The target is a DUF2492 family protein from an unclassified Vibrio, possibly a single domain of it.

Target sequence: MAQQIHGHTVLDILSENSLTREELKSYLTEKYGKDVLFHTCQSEGLDFDTLFDFFISKQKVSCVAGKFSSCAANKCAH

Starting antibody Fv, with the heavy and light chains each numbered sequentially: VH: QVQLLESGAVLARPGTSVKISCKASGFNLTGYIIHWVKQRPGQGLEWIGGNFLAFGETMYDPKFQGRVTITADTSTSTVFMELSSLRSEDTAVYYCARDDYGRLAYWGQGTLVTVSS VL: DIQMTQSPSSLSASVGDRVTITCKASQDVGFLLSWYQQKPEKAPKSLIYYADMLDDGVPSRFSGSGSGTDYTLTISSLQPEDFATYYCLQLTMDSSTFGGGTKVEIK

Predicted structure:
């Protein structure tokens, strides 16, 4: 069964680290596999790029000089 | 290759509706936000709304709320914008654009809608 | 609703001049501020995203700066092909607003 990771896991990583999009994608690929999928309380079967586009569009992450970070207050409650 | 191809120019009367299509090729429509942008002749750009199919979200600028409907058909990879109760100030070019992670990287060619009595 | 005040509305400059265009937001817009170039009868073209990131294929004479409510597009040495109208955009899922535009004319 393909592993699906909750999007909050990504936000947790960014709450403790400041990473570029490429660094974050590489980390997730190394840890969970090339074909890893993500889910949120609204959607499932998301690839990383679609999930991250959502986080950017909802400003759940912030960006300084190409490095992204987050805070716990931006996580989806469910 | 990423492409957005819009439907052809429309001549419409006040009080009627228009529905513009934006056919996406070269990418999976559901994974991107598609925005709609208005530009009146000789005027600036104005955001209408957007749709993010993967999350079932559609948003509209308050100035258009109640008159605009954005929908999509994933089987044909097409997004639609319908504008009702047309007025003369709705005469404009209408663009669709793909949001690439916070920027409008790819644009349709624009659809001219002319509203005249 | 966020208002974006772009200035100047137009300007004329000579080849080689440094050109500065500003956008002021009515509230903090975070990092999702981008800049577009539009030539007559063409769709806009992306120049800068995330306030200061140069888009692919955009000449290095273009740069962006700013944060919070005040943002600037700079063309360090104006070229003839830079004749165009420039727009800033605050872009979010919930609300997106273009600046009013700046028409740059080459003398």
């Amino acid at each position: 069964m393909a592993q699906q990771i909750h999007g909050h896991t990504v936000l947790d990583i960014l709450s403790e680290n400041s990473l570029t999009r490429e660094e974050l994608k590489s980390y997730l690929t190394e840890k969970y596999g090339k074909d890893v999928l993500f889910h949120t309380c609204q959607s499932e079967g998301l690839d990383f790029d679609t999930l991250f586009d959502f986080f950017i569009s909802k400003q759940k992450v912030s960006c300084v000089a190409g490095k992204f970070s987050s805070c716990a207050a931006n996580k989806c409650a469910h | 290759q990423v492409q957005l191809l819009e439907s052809g120019a429309v001549l419409a009367r006040p009080g009627t509706s228009v529905k513009i299509s934006c056919k996406a090729s070269g990418f999976n429509l559901t994974g991107y936000i598609i925005h709609w942008v208005k530009q009146r002749p000789g005027q600036g750009l104005e955001w209408i709304g957007g749709n993010f199919l993967a999350f079932g979200e559609t948003m509209y600028d308050p100035k258009f709320q109640g008159r605009v409907t954005i929908t999509a058909d994933t089987s044909t990879s097409t997004v639609f914008m319908e504008l009702s109760s047309l007025r003369s100030e709705d005469t404009a070019v209408y663009y669709c654009a793909r949001d690439d992670y916070g920027r409008l990287a790819y644009w349709g060619q624009g659809t001219l809608v002319t509203v005249s009595s | 609703d966020i208002q974006m005040t772009q200035s100047p509305s137009s300007l004329s400059a000579s080849v080689g001049d440094r050109v500065t265009i500003t956008c002021k937001a009515s509230q903090d817009v975070g990092f999702l501020l981008s800049w577009y170039q539009q030539k007559p009868e063409k769709a806009p073209k992306s120049l800068i995203y995330y306030a200061d990131m140069l888009d692919d294929g955009v000449p290095s004479r273009f740069s962006g700066s700013g944060s919070g409510t005040d943002y600037t597009l700079t063309i360090s040495s104006l070229q003839p092909e830079d004749f165009a109208t420039y727009y800033c955009l605050q872009l979010t899922m919930d609300s997106s607003t273009f600046g009013g535009g700046t028409k740059v004319e080459i003398k």

All structures here are predictions, and every judgement of binding was computed from them rather than measured.

## Trial 1: Light F31L

Light F31L, in CDR-L1, gave a large predicted loss against the starting design. The original phenylalanine lay against target I56, S62, C63 and F68, reaching from a helix to the neighbouring strands. With leucine, the antibody could not be placed reliably. Leucine is also hydrophobic, but it lacks the broad, flat face that was probably needed to cover this patch.

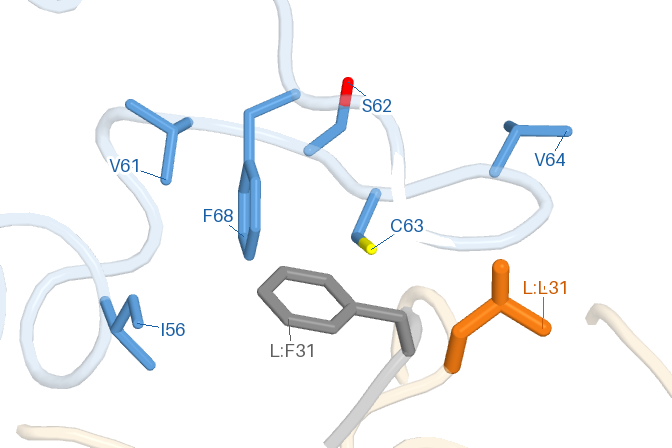
Light F31L laid onto the earlier pose near target I56, S62, C63 and F68, with the old side chain gray, the new one orange and target residues blue. Here and below, any dashes link polar atoms that lie close in one sampled model; a bond that most other predictions lack is treated as absent in the text.

## Trial 2: Heavy Y101V

With heavy Y101V, in CDR-H3, the modelled interaction got weaker. The tyrosine had rested against three charged target residues, R21, D49 and D53, whereas the valine variant had no dependable pose. Short, branched and nonpolar, valine presumably had little to offer such a surface.

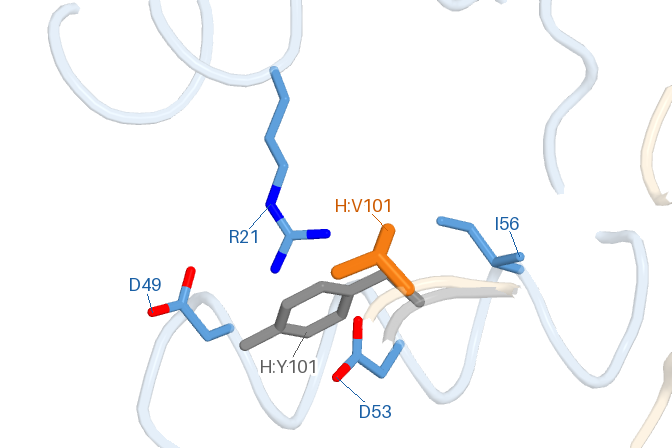
Heavy Y101V beside target R21, D49 and D53.

## Trial 3: Heavy F52M

The CDR-H2 change heavy F52M was predicted to be damaging. Heavy F52 had packed against T50, D53 and F54 on a target helix. The methionine complex was too uncertain to interpret, but a flexible chain may have been a poor substitute for a rigid ring next to the aromatic target F54.

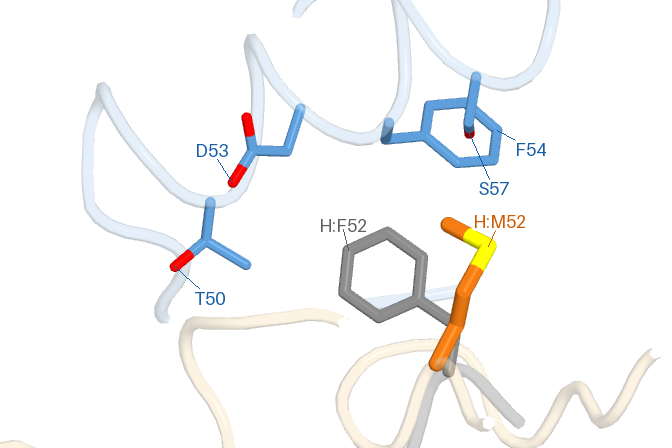
Heavy F52M with target T50, D53 and F54.

## Trial 4: Light Y50F

A design carrying light Y50F, in CDR-L2, was predicted to bind more weakly. The tyrosine had contacted target C63 and F68, and removing its hydroxyl left the binding geometry uncertain. No hydrogen bond to the target had been assigned to that hydroxyl, so the contacts did not explain the result.

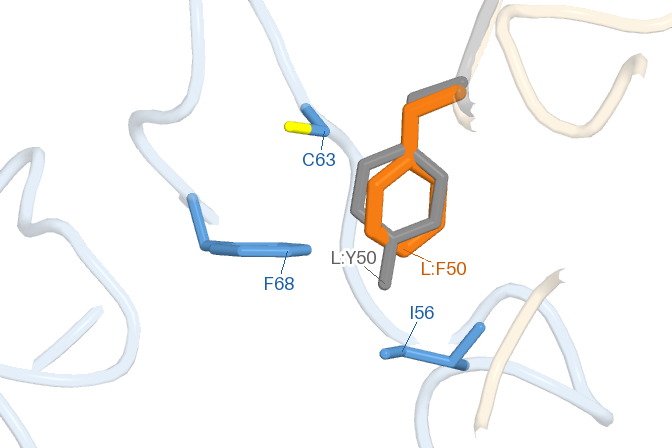
Light Y50F laid onto the earlier pose, near target C63 and F68.

## Trial 5: Heavy Y101Q

Heavy Y101Q produced a large predicted gain and became the best design so far. Glutamine kept the contact with target R21 but gave up those with D49 and D53. Elsewhere, the backbone of heavy G31 gained a hydrogen bond to target T50, heavy F52 stopped touching target D53, and an unfavourable close approach between heavy D99 and target D53 disappeared.

A flexible, neutral amide probably suited this charged surface better than either a bulky ring or the nonpolar valine. Relief of the repulsion between the two aspartates may also have contributed.

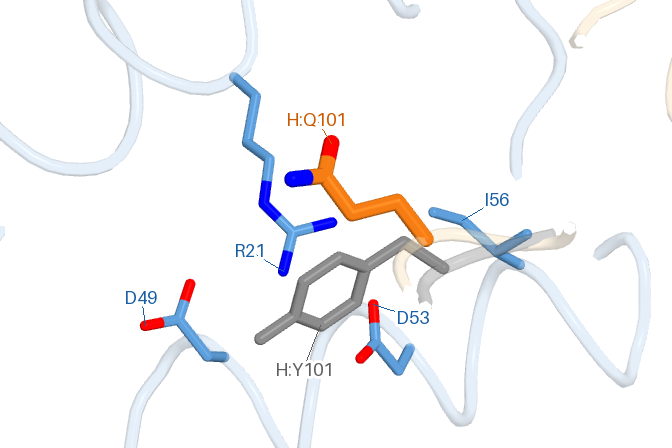
Heavy Y101Q among target R21, D49 and D53.

## Trial 6: Light L32W

Introducing light L32W into CDR-L1 made the modelled interaction much weaker than in the best design so far. Leucine had made a compact hydrophobic contact with target I56, while tryptophan yielded no trustworthy arrangement of the complex. The much larger indole may not have fitted against the helix.

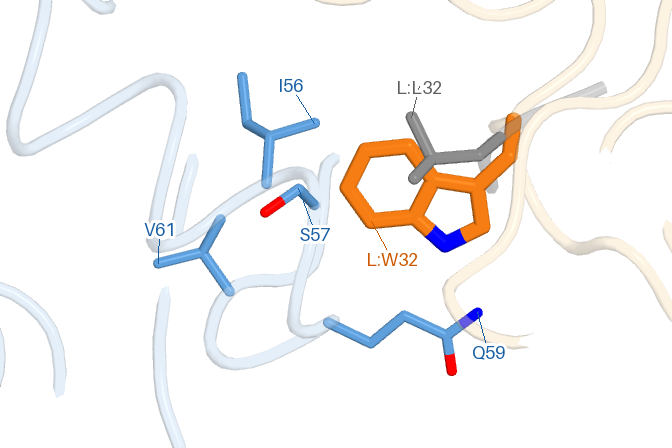
Light L32W near target I56, S57 and Q59.

## Trial 7: Heavy E57M

Heavy E57M, in CDR-H2, was predicted to be tolerated, with no clear gain, and was not kept. Glutamate had formed a hydrogen bond with target Q42 and a salt bridge with target K58. Methionine instead lay against target F54 and K58. This packing may have compensated, or the polar contacts may have been worth little, as is common when water competes for them.

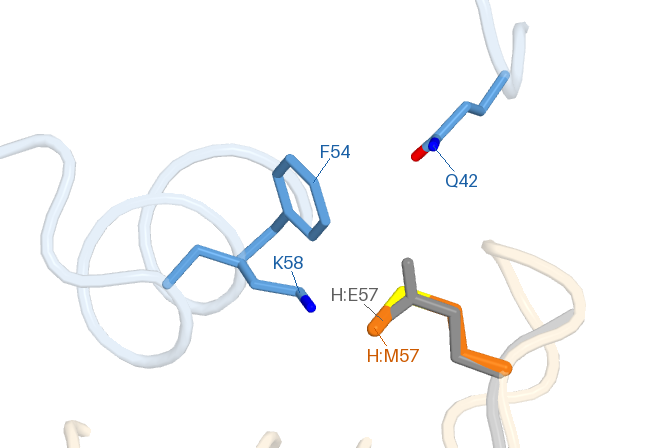
Heavy E57M with target Q42, F54 and K58.

## Trial 8: Heavy F52I

A large predicted loss followed from heavy F52I. In the best design so far, the phenylalanine contacted target T50 and F54; with isoleucine, no convincing pose emerged. Both a flexible and a branched aliphatic replacement had now fared worse, suggesting that this site depended on the size and flatness of the ring as well as its hydrophobicity.

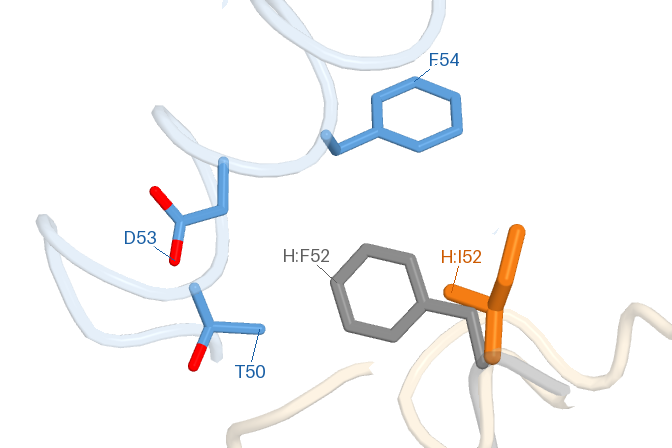
Heavy F52I laid onto the earlier pose, beside target T50 and F54.

## Trial 9: Heavy I33L

Heavy I33L, in CDR-H1, was predicted to be advantageous and was carried forward alongside heavy Y101Q. Isoleucine and leucine each only grazed target S57, so direct contact did not account for the improvement. The new contact appeared elsewhere, between heavy F55 and target T50. Moving the branch point of the side chain may have let the adjacent CDR-H2 loop settle more closely against the helix.

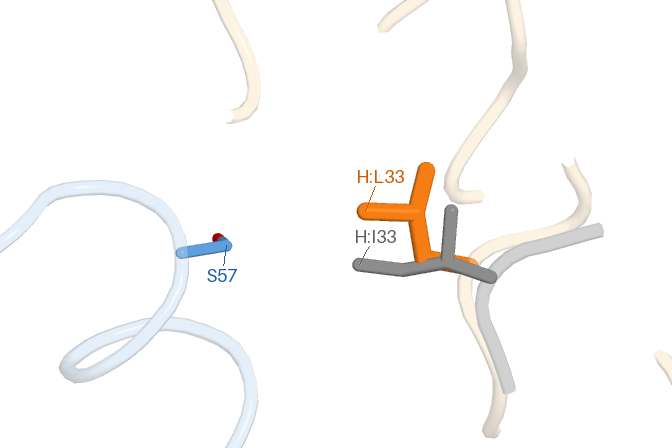
Heavy I33L near target S57.

## Trial 10: Light F31L in a new background

Light F31L, now made alongside heavy Y101Q and I33L, was again predicted to bind much more weakly. The pose shifted, and the contacts with target I56, S62, C63 and F68 gave way to one with target V64. The same outcome in two backgrounds strengthened the inference that this ring anchored the light chain.

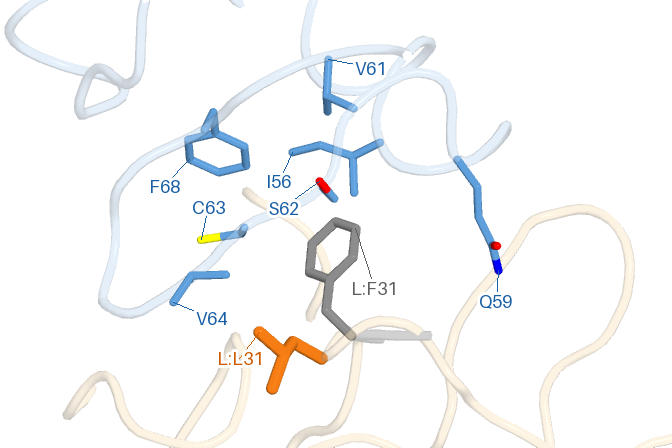
Light F31L with target I56, S62, C63, V64 and F68.

## Trial 11: Light Y50W

The modelled interaction weakened with light Y50W. Tryptophan retained the tyrosine's contacts with target C63 and F68, and heavy Q101 gained a hydrogen bond to target R21. However, light F31 lost its contact with target I56, so the larger ring may have disturbed that neighbouring anchor. Since phenylalanine had also been unfavourable, the site seemed to prefer tyrosine's particular combination of size and polarity.

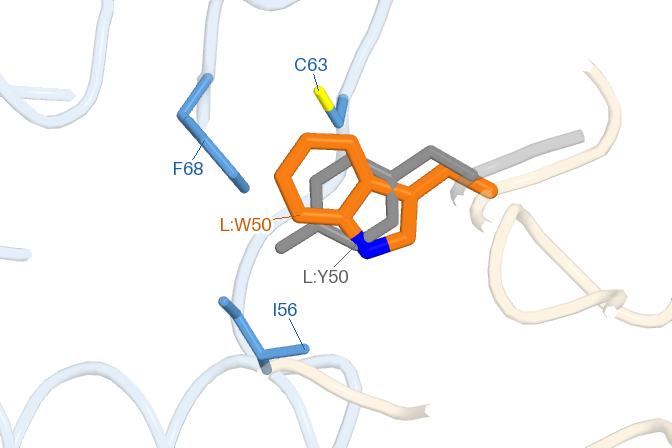
Light Y50W beside target I56, C63 and F68.

## Trial 12: Heavy G31P

Heavy G31P, in CDR-H1, resulted in a predicted loss. The backbone hydrogen bond from glycine to target T50 was replaced by simple packing against that residue, and heavy F52 lost its own contact with T50. Proline restricts the backbone, and its ring may have displaced heavy F52 from part of its site.

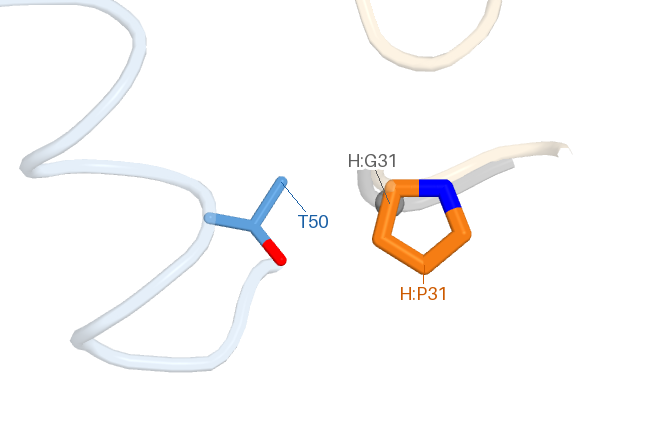
Heavy G31P next to target T50.

## Trial 13: Heavy Q101L

Heavy Q101L was predicted to be severely damaging. Where glutamine had touched only target R21, leucine packed against R21, D53 and I56 and added a backbone hydrogen bond to D53. Those extra contacts did not explain the outcome by themselves. A plausible cost was covering charged groups with a side chain unable to replace their hydrogen bonds to water, which would also fit the earlier result with valine.

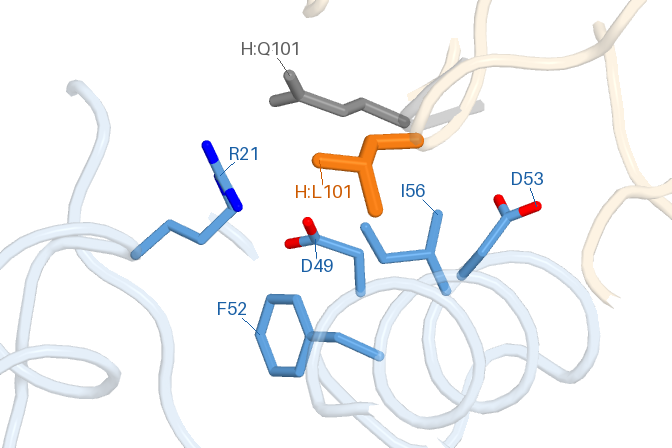
Heavy Q101L among target R21, D53 and I56.

## Trial 14: Heavy E57L

Predicted binding was essentially unchanged by heavy E57L, and glutamate was retained. The salt bridge to target K58 was lost, and leucine only brushed target F54. With so little new packing to compensate, this result and the methionine result together suggested that the salt bridge contributed little overall.

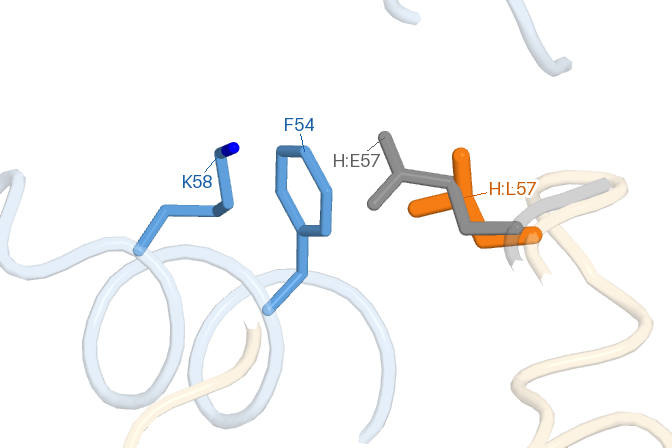
Heavy E57L near target F54 and K58.

## Trial 15: Heavy G31K

With heavy G31K, the antibody was predicted to bind more tightly, and this became the best design so far. The backbone hydrogen bond to target T50 disappeared, but lysine formed a salt bridge with D47 in a target loop. Proline had lost the same hydrogen bond with the opposite outcome. Lysine probably did better because its long, flexible side chain reached a complementary charge while leaving heavy F52 in contact with target T50.

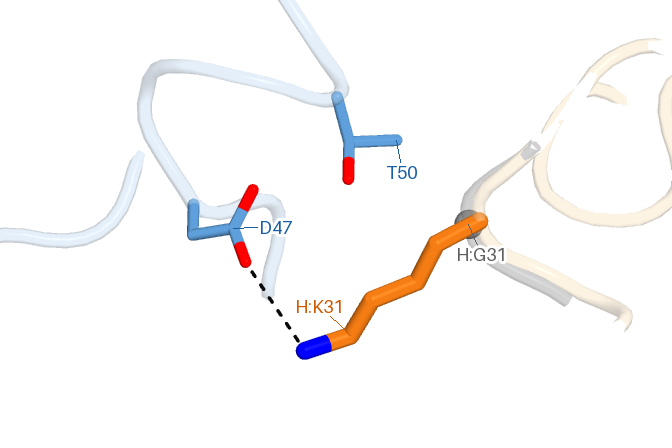
Heavy G31K with target D47 and T50.

## Trial 16: Light S95L

Light S95L, in CDR-L3, made the modelled interaction weaker and was not retained. Neither serine nor leucine touched the target consistently, so the contacts offered no explanation. An indirect effect on the shape of the loop was possible.

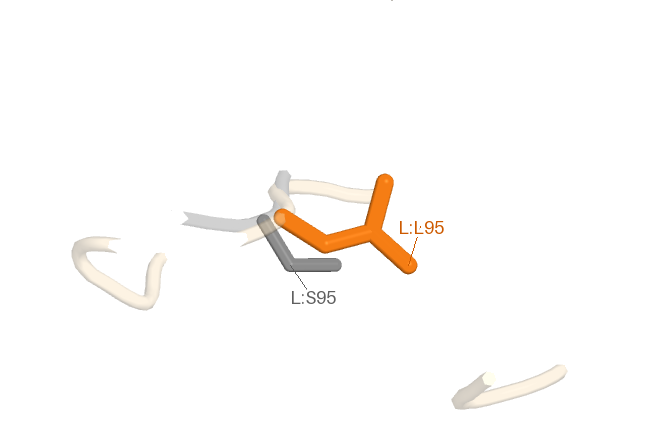
Light S95L, with no target residue close enough to be drawn.

## The resulting design

The best design overall combined heavy Y101Q, I33L and G31K with the original light chain. It was predicted to bind much more tightly than the starting design, and its interface was modelled with confidence.

Its sequence was: VH: QVQLLESGAVLARPGTSVKISCKASGFNLTKYLIHWVKQRPGQGLEWIGGNFLAFGETMYDPKFQGRVTITADTSTSTVFMELSSLRSEDTAVYYCARDDQGRLAYWGQGTLVTVSS VL: DIQMTQSPSSLSASVGDRVTITCKASQDVGFLLSWYQQKPEKAPKSLIYYADMLDDGVPSRFSGSGSGTDYTLTISSLQPEDFATYYCLQLTMDSSTFGGGTKVEIK

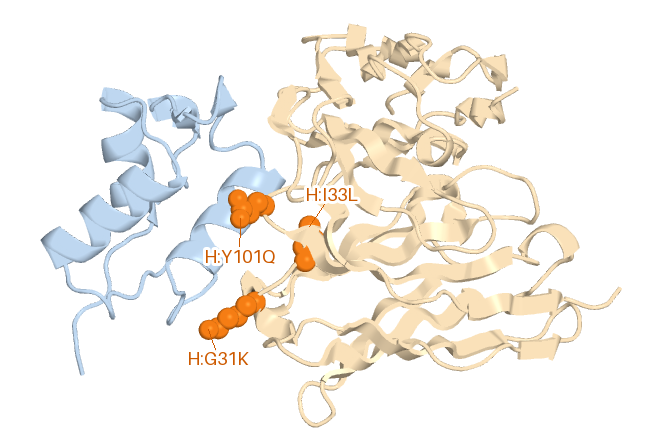
The whole final complex, with the target pale blue, the antibody pale orange and the side chains that differ from the start shown as orange spheres.

The predictions favoured aromatic side chains on two patches of this target. On the light chain, F31 covered target I56, S62, C63 and F68, with Y50 also against C63 and F68 and the compact L32 against I56 and Q59. On the heavy chain, F52 met target T50 and F54, while F55, which was never varied, spanned S43, L46, T50 and F54. Backbone hydrogen bonds from heavy A54 to target S43 and from light V29 to target Q59 accompanied this packing.

Around those patches, the preferred residues were a neutral, polar glutamine at heavy 101 beside target R21, a positively charged lysine at heavy 31 facing target D47, and leucine at heavy 33, probably for indirect support. Heavy 57 was permissive, accepting glutamate, methionine or leucine near target F54 and K58.

The predictions argued against aliphatic replacements for light F31 or heavy F52, other rings at light 50, tryptophan at light 32, proline at heavy 31 and leucine at light 95. They also disfavoured aliphatic side chains at heavy 101, even when these made more contacts with the charged surface around target R21 and D53.